The target is a Cupin 2 conserved barrel domain-containing protein from a Gemmatimonadota bacterium.

Target sequence: MAVVSGDPGKAGPFTVELAMPNGYRILPHFHPTDETVEVKKGTLLVGMGDTFDAAKAKPMAVGEKGSMAANAHHFAAAKGTTLISVTAMGPFGMTYVNPADDPQKQPAKP

Starting nanobody, numbered sequentially: QVQLQESGGGLVQAGGSLRLSCAASGTTDNIIVTGWYRQAPGKEREFVAAIIDTGSTGYADSVKGRFTISRDNAKNTVYLQMNSLKPEDTAVYYCAVHKSSSGSSGIYDYWGQGTQVTVSS

Predicted starting complex, target first:
């Protein structure tokens, strides 16, 4: 994740960019503020709900934008090498529907 | 290329109101954020208020309940209504926009020249 504008930890607008390899998954989660996602490269599959299901996700192509309301549970996956930008109001955060899915809480690789 | 023109600044007594305008011209497609920032002498520039392309708004804690940001898409203009002004609101107020850079990383940002707001006690 690279911060392009603003600071996601403070009040005010921010934009971050996320680079994802093909098949990268963002498991079901939600944010405290609305977000706008734009696809800069590749394809982002986006779905709603508490269970990851790529078959029920809708594709977003390069140049498409989508919004996600605050506290809406959603998930995503990268199809091909994918770059997205996320714009929202800070303070921002990410809460996984299942806390064990948080990559920051994953144990060290064996 | 975006050109931003602020207007509506001036001298006002404490408790008073002002409405700032930010008119955008040029290539205004793909603007994702329009915001107001301010800088008082000897201080760092600080965030005041912003509106994103979805219509969501945000405010600095120091101005919540007193300032309101709004957008008139027909005029490519964003407004900052400032009520219950205090001497600590004295600053140069800047309008800024952030445009998407489709197909590549980063954003384009554009700033106005600023408009002075002075609140006397």
């Amino acid at each position: 994740m690279a911060v392009v504008s603003g600071d996601p930890g403070k009040a005010g607008p921010f934009t971050v960019e996320l680079a994802m390899p093909n098949g990268y998954r963002i498991l079901p989660h939600f944010h405290p503020t609305d977000e706008t996602v734009e696809v800069k490269k590749g394809t982002l599959l986006v779905g709603m709900g508490d269970t990851f299901d790529a078959a029920k996700a809708k594709p977003m192509a390069v140049g498409e934008k989508g919004s996600m309301a605050a506290n809406a549970h959603h998930f995503a996956a990268a199809k091909g090498t994918t770059l997205i930008s996320v714009t929202a109001m800070g303070p921002f955060g990410m809460t996984y529907v299942n806390p064990a899915d948080d990559p920051q809480k994953q144990p060290a690789k064996p | 290329q975006v050109q931003l023109q602020e207007s509506g600044g001036g001298l006002v007594q404490a408790g008073g109101s002002l409405r700032l305008s930010c008119a955008a011209s040029g290539t205004t497609d793909n603007i994702i954020v329009t915001g107001w920032y301010r800088q008082a002498p000897g201080k760092e520039r600080e965030f005041v208020a912003a509106i994103i392309d979805t219509g969501s708004t945000g405010y600095a804690d120091s101005v919540k309940g007193r300032f309101t940001i709004s957008r008139d898409n027909a005029k490519n203009t964003v407004y900052l209504q400032m009520n219950s002004l205090k001497p600590e609101d004295t600053a140069v107020y800047y309008c800024a926009v952030h445009k998407s850079s489709s197909g590549s990383s980063g954003i384009y940002d554009y700033w106005g020249q600023g408009t002075q707001v002075t609140v006397s006690s």

All structures and outcomes here are computational predictions about the binding interface, not measurements.

## Candidate 1: along CDR3

Q: Which better describes the nanobody with S101D, S102W, S104T and G106N: a stronger predicted binder than its parent, the starting design, or a weaker one?

A: A weaker one. The binder's Gly106 made backbone hydrogen bonds to the target's Glu17 and Lys40, and Asn106 keeps neither. That loss may outweigh new packing, including Trp102 against target Gly63. The parent stays.

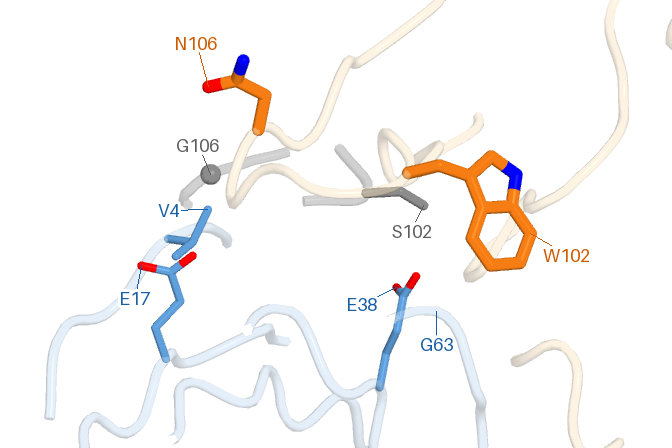
S102W and G106N near target Val4, Glu17, Glu38 and Gly63, with old side chains gray, new ones orange and target residues blue. Dashes in these pictures mark polar contacts in a single prediction; some don't hold up in repeat predictions, and the text doesn't count them.

## Candidate 2: hydroxyls in CDR2

Q: Would the candidate with D53T and G58S be expected to outcompete the parent for the target?

A: No, plausibly it would lose. Binder Asp53 hydrogen-bonded to target Thr36, and Gly58 grazed Met89. The candidate cannot be placed reliably, so the cause stays open.

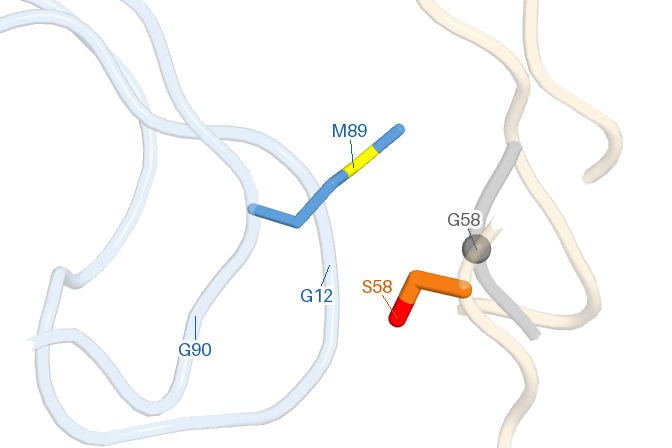
G58S beside target Gly12, Met89 and Gly90.

## Candidate 3: charge and bulk

Q: Would you expect S56R, S104V, S105Y and Y108D to loosen the binder's hold?

A: Yes, the predicted hold loosens. Arg56 replaces a hydrogen bond to target Asp34 with a salt bridge, Tyr105 rests against target Glu17 and Leu83, and Val104 preserves the backbone bond to Lys40. Position 108 has no steady partner either way. These attractive contacts do not explain the decline.

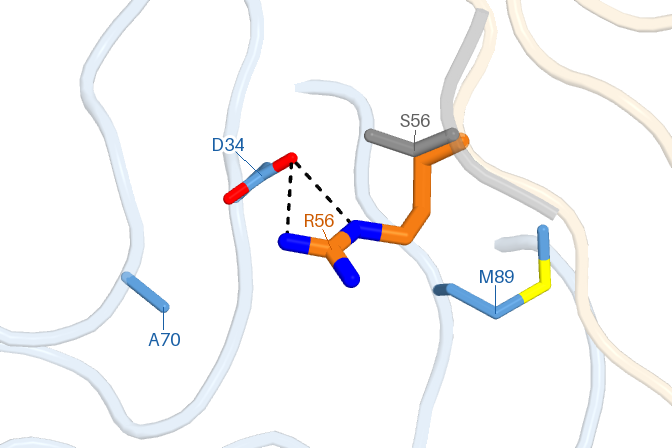
S56R with target Asp34, Ala70 and Met89.

## Candidate 4: the CDR2 backbone

Q: Do A50G and G58P weaken or strengthen the modelled grip?

A: They weaken it greatly, leaving no dependable pose. Glycine removes the methyl group that binder Ala50 set against target Pro13 and Met89, while proline restricts the backbone at 58. Either could be responsible.

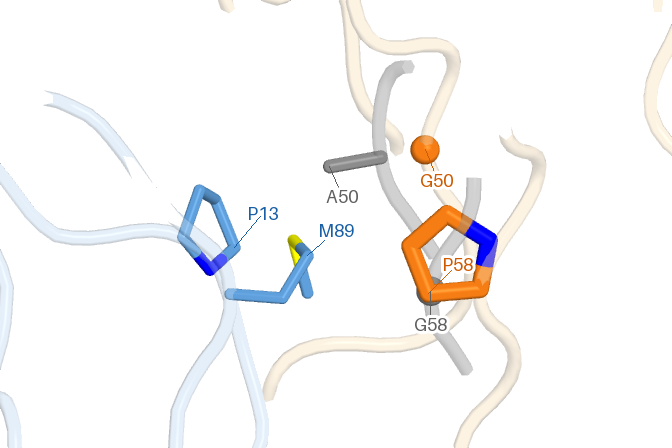
A50G and G58P near target Pro13 and Met89.

## Candidate 5: leucine and aspartate

Q: Does predicted binding survive H98L and S105D intact?

A: No, it weakens. Leucine cannot reproduce His98's hydrogen bond to target Ser5, and Asp105 might repel target Glu17, which serine lightly touched. Both are inferences, since the pose is uncertain.

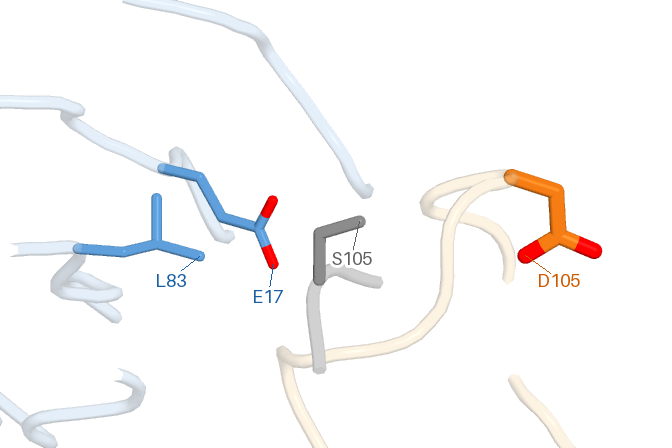
S105D laid onto the parent's pose, beside target Glu17 and Leu83.

## Candidate 6: aromatic rings

Q: Relative to the parent, do I51F, S101G, G103S and I107W give a tighter or a looser predicted binder?

A: Far looser. Binder Ile107 nestled against target Val4 and Ser5, where tryptophan may be too bulky. The swaps at 101 and 103 could also reshape the loop beside target Lys40, but no trustworthy pose settles this.

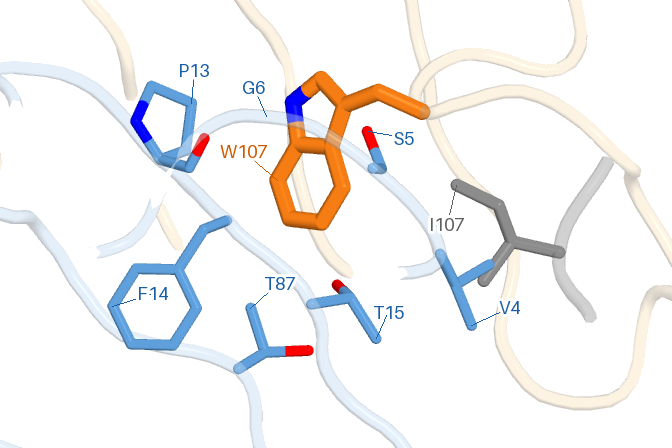
I107W overlaid on the parent's pose, among target Val4, Ser5, Pro13 and Thr15.

## Candidate 7: across the three loops

Q: Is the candidate with I32Q, T57S, S101E and G103D better described as a stronger or a weaker binder than the parent?

A: A much weaker one, by prediction. Polar glutamine replaces the isoleucine lying against target Thr87, and two acids enter a loop near target Glu38 as well as Lys40. Lost packing or repulsion is plausible, though the placement is unresolved.

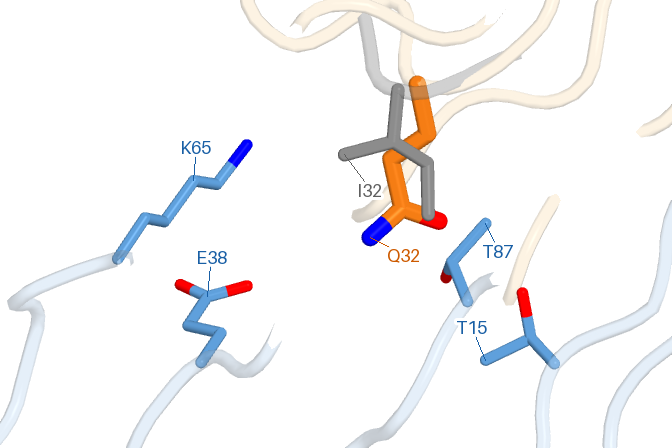
I32Q with target Thr15, Glu38, Lys65 and Thr87.

## Candidate 8: longer side chains

Q: Would G58M and S100R let the binder outcompete its parent?

A: No, it is predicted to lose. Binder Ser100 hydrogen-bonded to target Glu38. Arginine could pair with that acid, but is much larger and would also approach target Lys40. Without a reliable pose, its effect remains as unclear as Met58's.

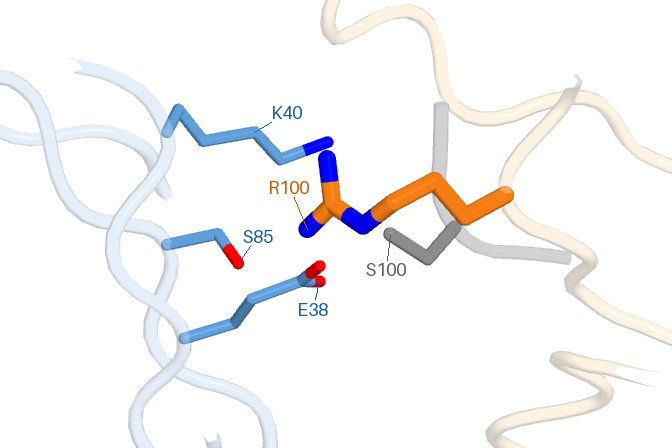
S100R laid onto the parent's pose, near target Glu38, Lys40 and Ser85.

## Candidate 9: two isoleucines

Q: Would you expect I32Y and I52D to loosen the hold?

A: Yes, the computed hold loosens sharply. Tyrosine may crowd target Thr87, where Ile32 packed, and aspartate puts a charge near hydrophobic target Met89. The candidate's position is too uncertain to confirm either idea.

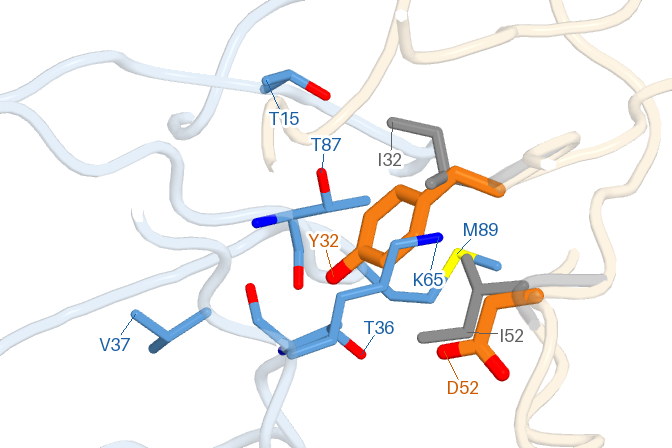
I32Y and I52D overlaid on the parent's pose, near target Thr36, Thr87 and Met89.

## Candidate 10: CDR2 and CDR3

Q: Do I52L, H98E, S104T and I107T weaken or strengthen the predicted grip?

A: They strengthen it. Binder Ile52 only brushed target Met89, whereas Leu52 packs against both Ala88 and Met89, perhaps because branching farther from the backbone fits better. Glu98 keeps the hydrogen bond to target Ser5 and adds one to Thr15, as suits a carboxylate facing two hydroxyl-bearing residues.

Thr104 retains the backbone bond to target Lys40, and Thr107 holds Val4 but releases Ser5. No swap can be credited alone; all four pass into the new parent.

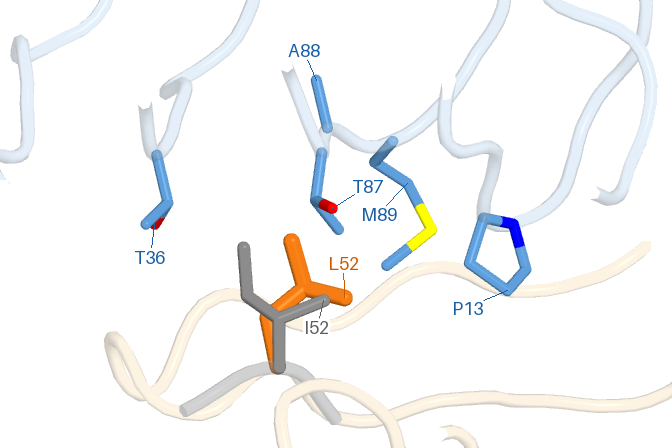
I52L among target Pro13, Thr36, Thr87, Ala88 and Met89.

## Candidate 11: CDR2 neighbours

Q: Does modelled binding survive D53E and T54F intact?

A: Yes, and it improves greatly. Binder Thr54 scarcely reached the target, but Phe54 lies across its strand residues Thr36, Lys65, Gly66 and Ser67. Asp53 already forms a salt bridge with target Lys65 in the parent; the longer Glu53 keeps it and adds packing.

Covering more of this surface probably helps, even as binder Ile32 leaves target Thr87. Both swaps, untested separately, join the parent.

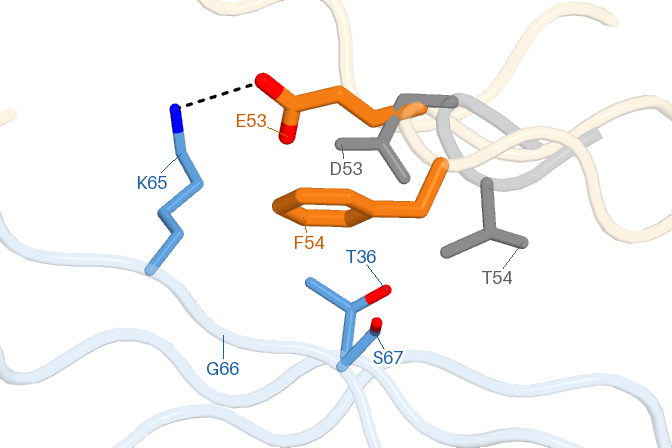
T54F and D53E with target Thr36, Lys65, Gly66 and Ser67.

## Candidate 12: resizing CDR2 residues

Q: Relative to this parent, is the candidate with A50F and E53A predicted to bind more tightly or more loosely?

A: Far more loosely, with no settled pose. Ala53 cannot form the salt bridge to target Lys65, and Phe50 may overfill the space alanine occupied against target Pro13 and Met89.

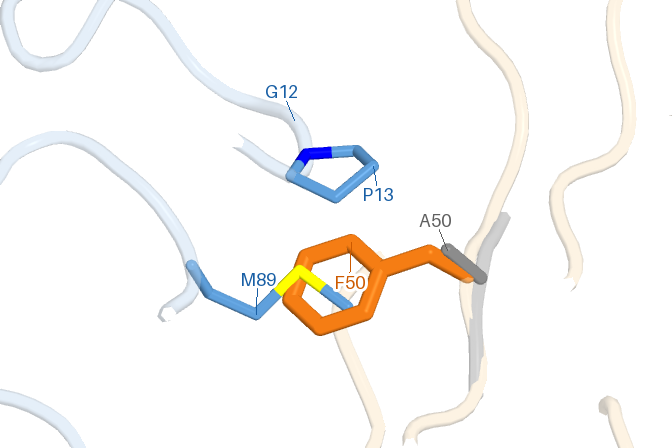
A50F laid onto the parent's pose, beside target Gly12, Pro13 and Met89.

## Candidate 13: hydroxyls in CDR3

Q: Do S100L and T104D make a stronger predicted binder than the parent, or a weaker one?

A: A much weaker one. Binder Ser100 hydrogen-bonded to target Glu38 and Lys40, whereas leucine merely leans on Glu38. Asp104 keeps its backbone bond to Lys40. A greasy group beside charged partners is the likelier problem, although the added acid may contribute.

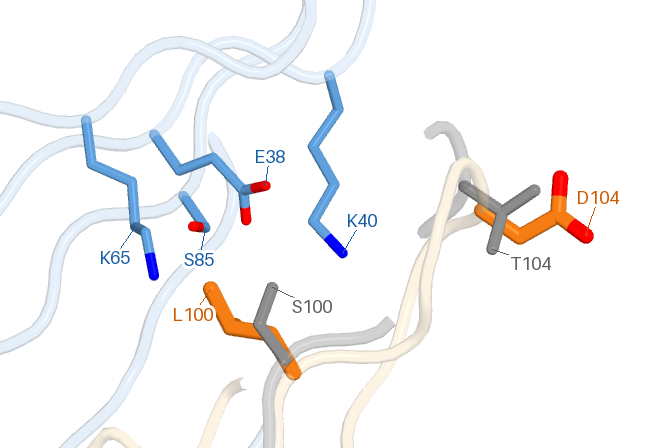
S100L and T104D near target Glu38, Lys40, Lys65 and Ser85.

## Candidate 14: larger polar residues

Q: Would the candidate with S56N, S102R, T104E and G106H outcompete the parent?

A: No, it is expected to lose. Asn56 touches target Asp34 without serine's hydrogen bond, and His106 gives up the backbone bonds to target Glu17 and Lys40. Binder Ser100 also loses Lys40, though Glu104 keeps it. Arg102's new bond to the backbone of target Val62 apparently cannot compensate.

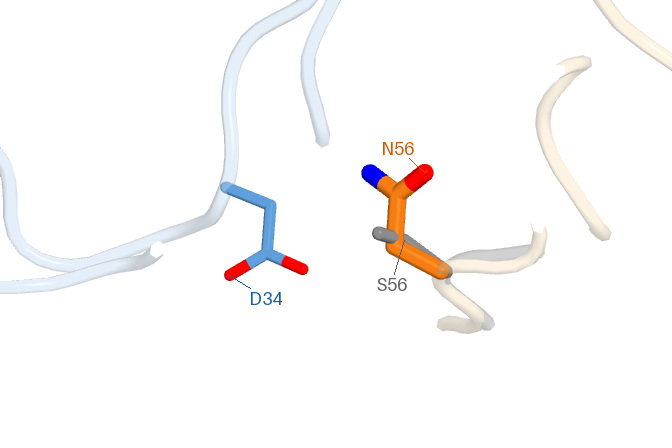
S56N beside target Asp34.

## Candidate 15: redistributing charge

Q: Would you expect L52K, E98T, S105N and G106M to loosen the hold?

A: Yes, the predicted hold is far looser. Lys52 keeps leucine's packing and adds polar contacts, including a salt bridge to target Asp34. However, hydrogen bonds to the target vanish at the other swaps: from 98 to Ser5 and Thr15, from 105 to Glu17, and from 106 to Glu17 and Lys40. Those losses seem to dominate.

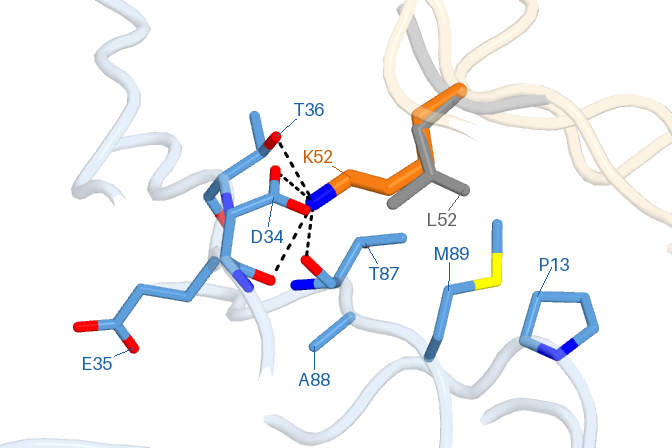
L52K among target Asp34, Thr36, Thr87, Ala88 and Met89.

## Candidate 16: valine and arginine

Q: Relative to the parent, do L52V and G106R give tighter or looser computed binding?

A: Looser. The shorter Val52 loses leucine's packing against target Thr87, Ala88 and Met89. Arg106, like every replacement tried for that glycine, loses the backbone bonds to target Glu17 and Lys40. The loop may need glycine's small size or unusual backbone angles, though no candidate changes it alone.

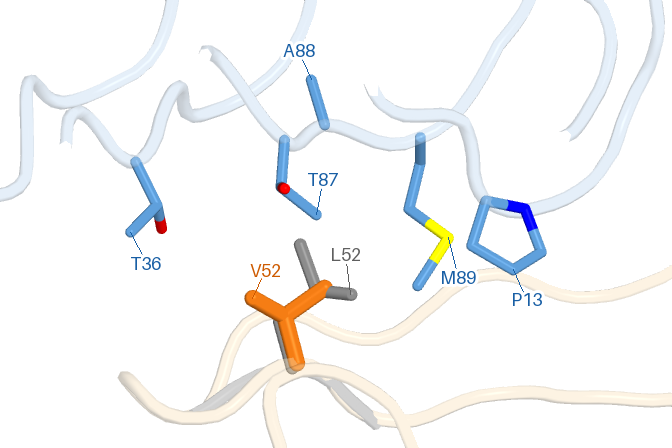
L52V with target Pro13, Thr36, Thr87, Ala88 and Met89.

## What the predictions favor

The best design is candidate 11, which carries I52L, D53E, T54F, H98E, S104T and I107T and is predicted to bind far better than the starting nanobody.

Final sequence: QVQLQESGGGLVQAGGSLRLSCAASGTTDNIIVTGWYRQAPGKEREFVAAILEFGSTGYADSVKGRFTISRDNAKNTVYLQMNSLKPEDTAVYYCAVEKSSSGTSGTYDYWGQGTQVTVSS

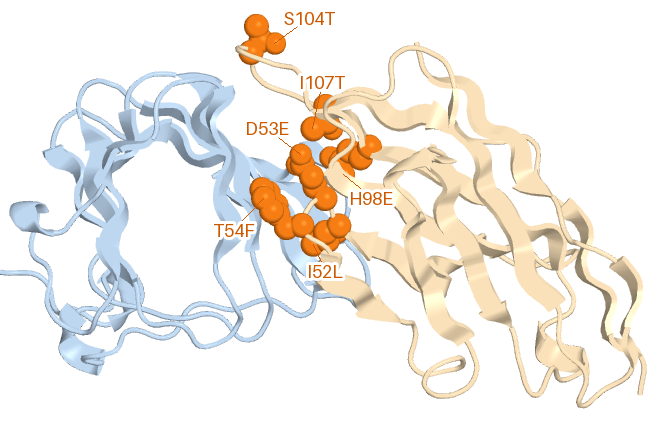
The final complex, with the target pale blue, the binder pale orange and side chains that differ from the start as orange spheres.

In CDR2, the predictions favor hydrophobic leucine at 52 against target residues 87 to 89, an acid at 53 facing Lys65, an aromatic ring at 54 over Thr36 and residues 65 to 67, and serine at 56 bonding to Asp34. The binder's Val33, Phe47 and small Ala50 gather around target Pro13.

In CDR3, they favor hydrogen bonding: glutamate at 98 for target Ser5 and Thr15, serines at 100 and 105 for the charged patch of Glu17, Glu38 and Lys40, and glycine at 106. Positions 101 and 104 reach target Lys40 through their backbones, a bond that survives every swap tried at 104.

Because swaps come in groups, the cautions are inferences: avoid replacing binder Gly106 or Gly58, resizing Ala50, shortening Leu52 or adding bulk at 100, and be wary of new contacts that cost existing hydrogen bonds.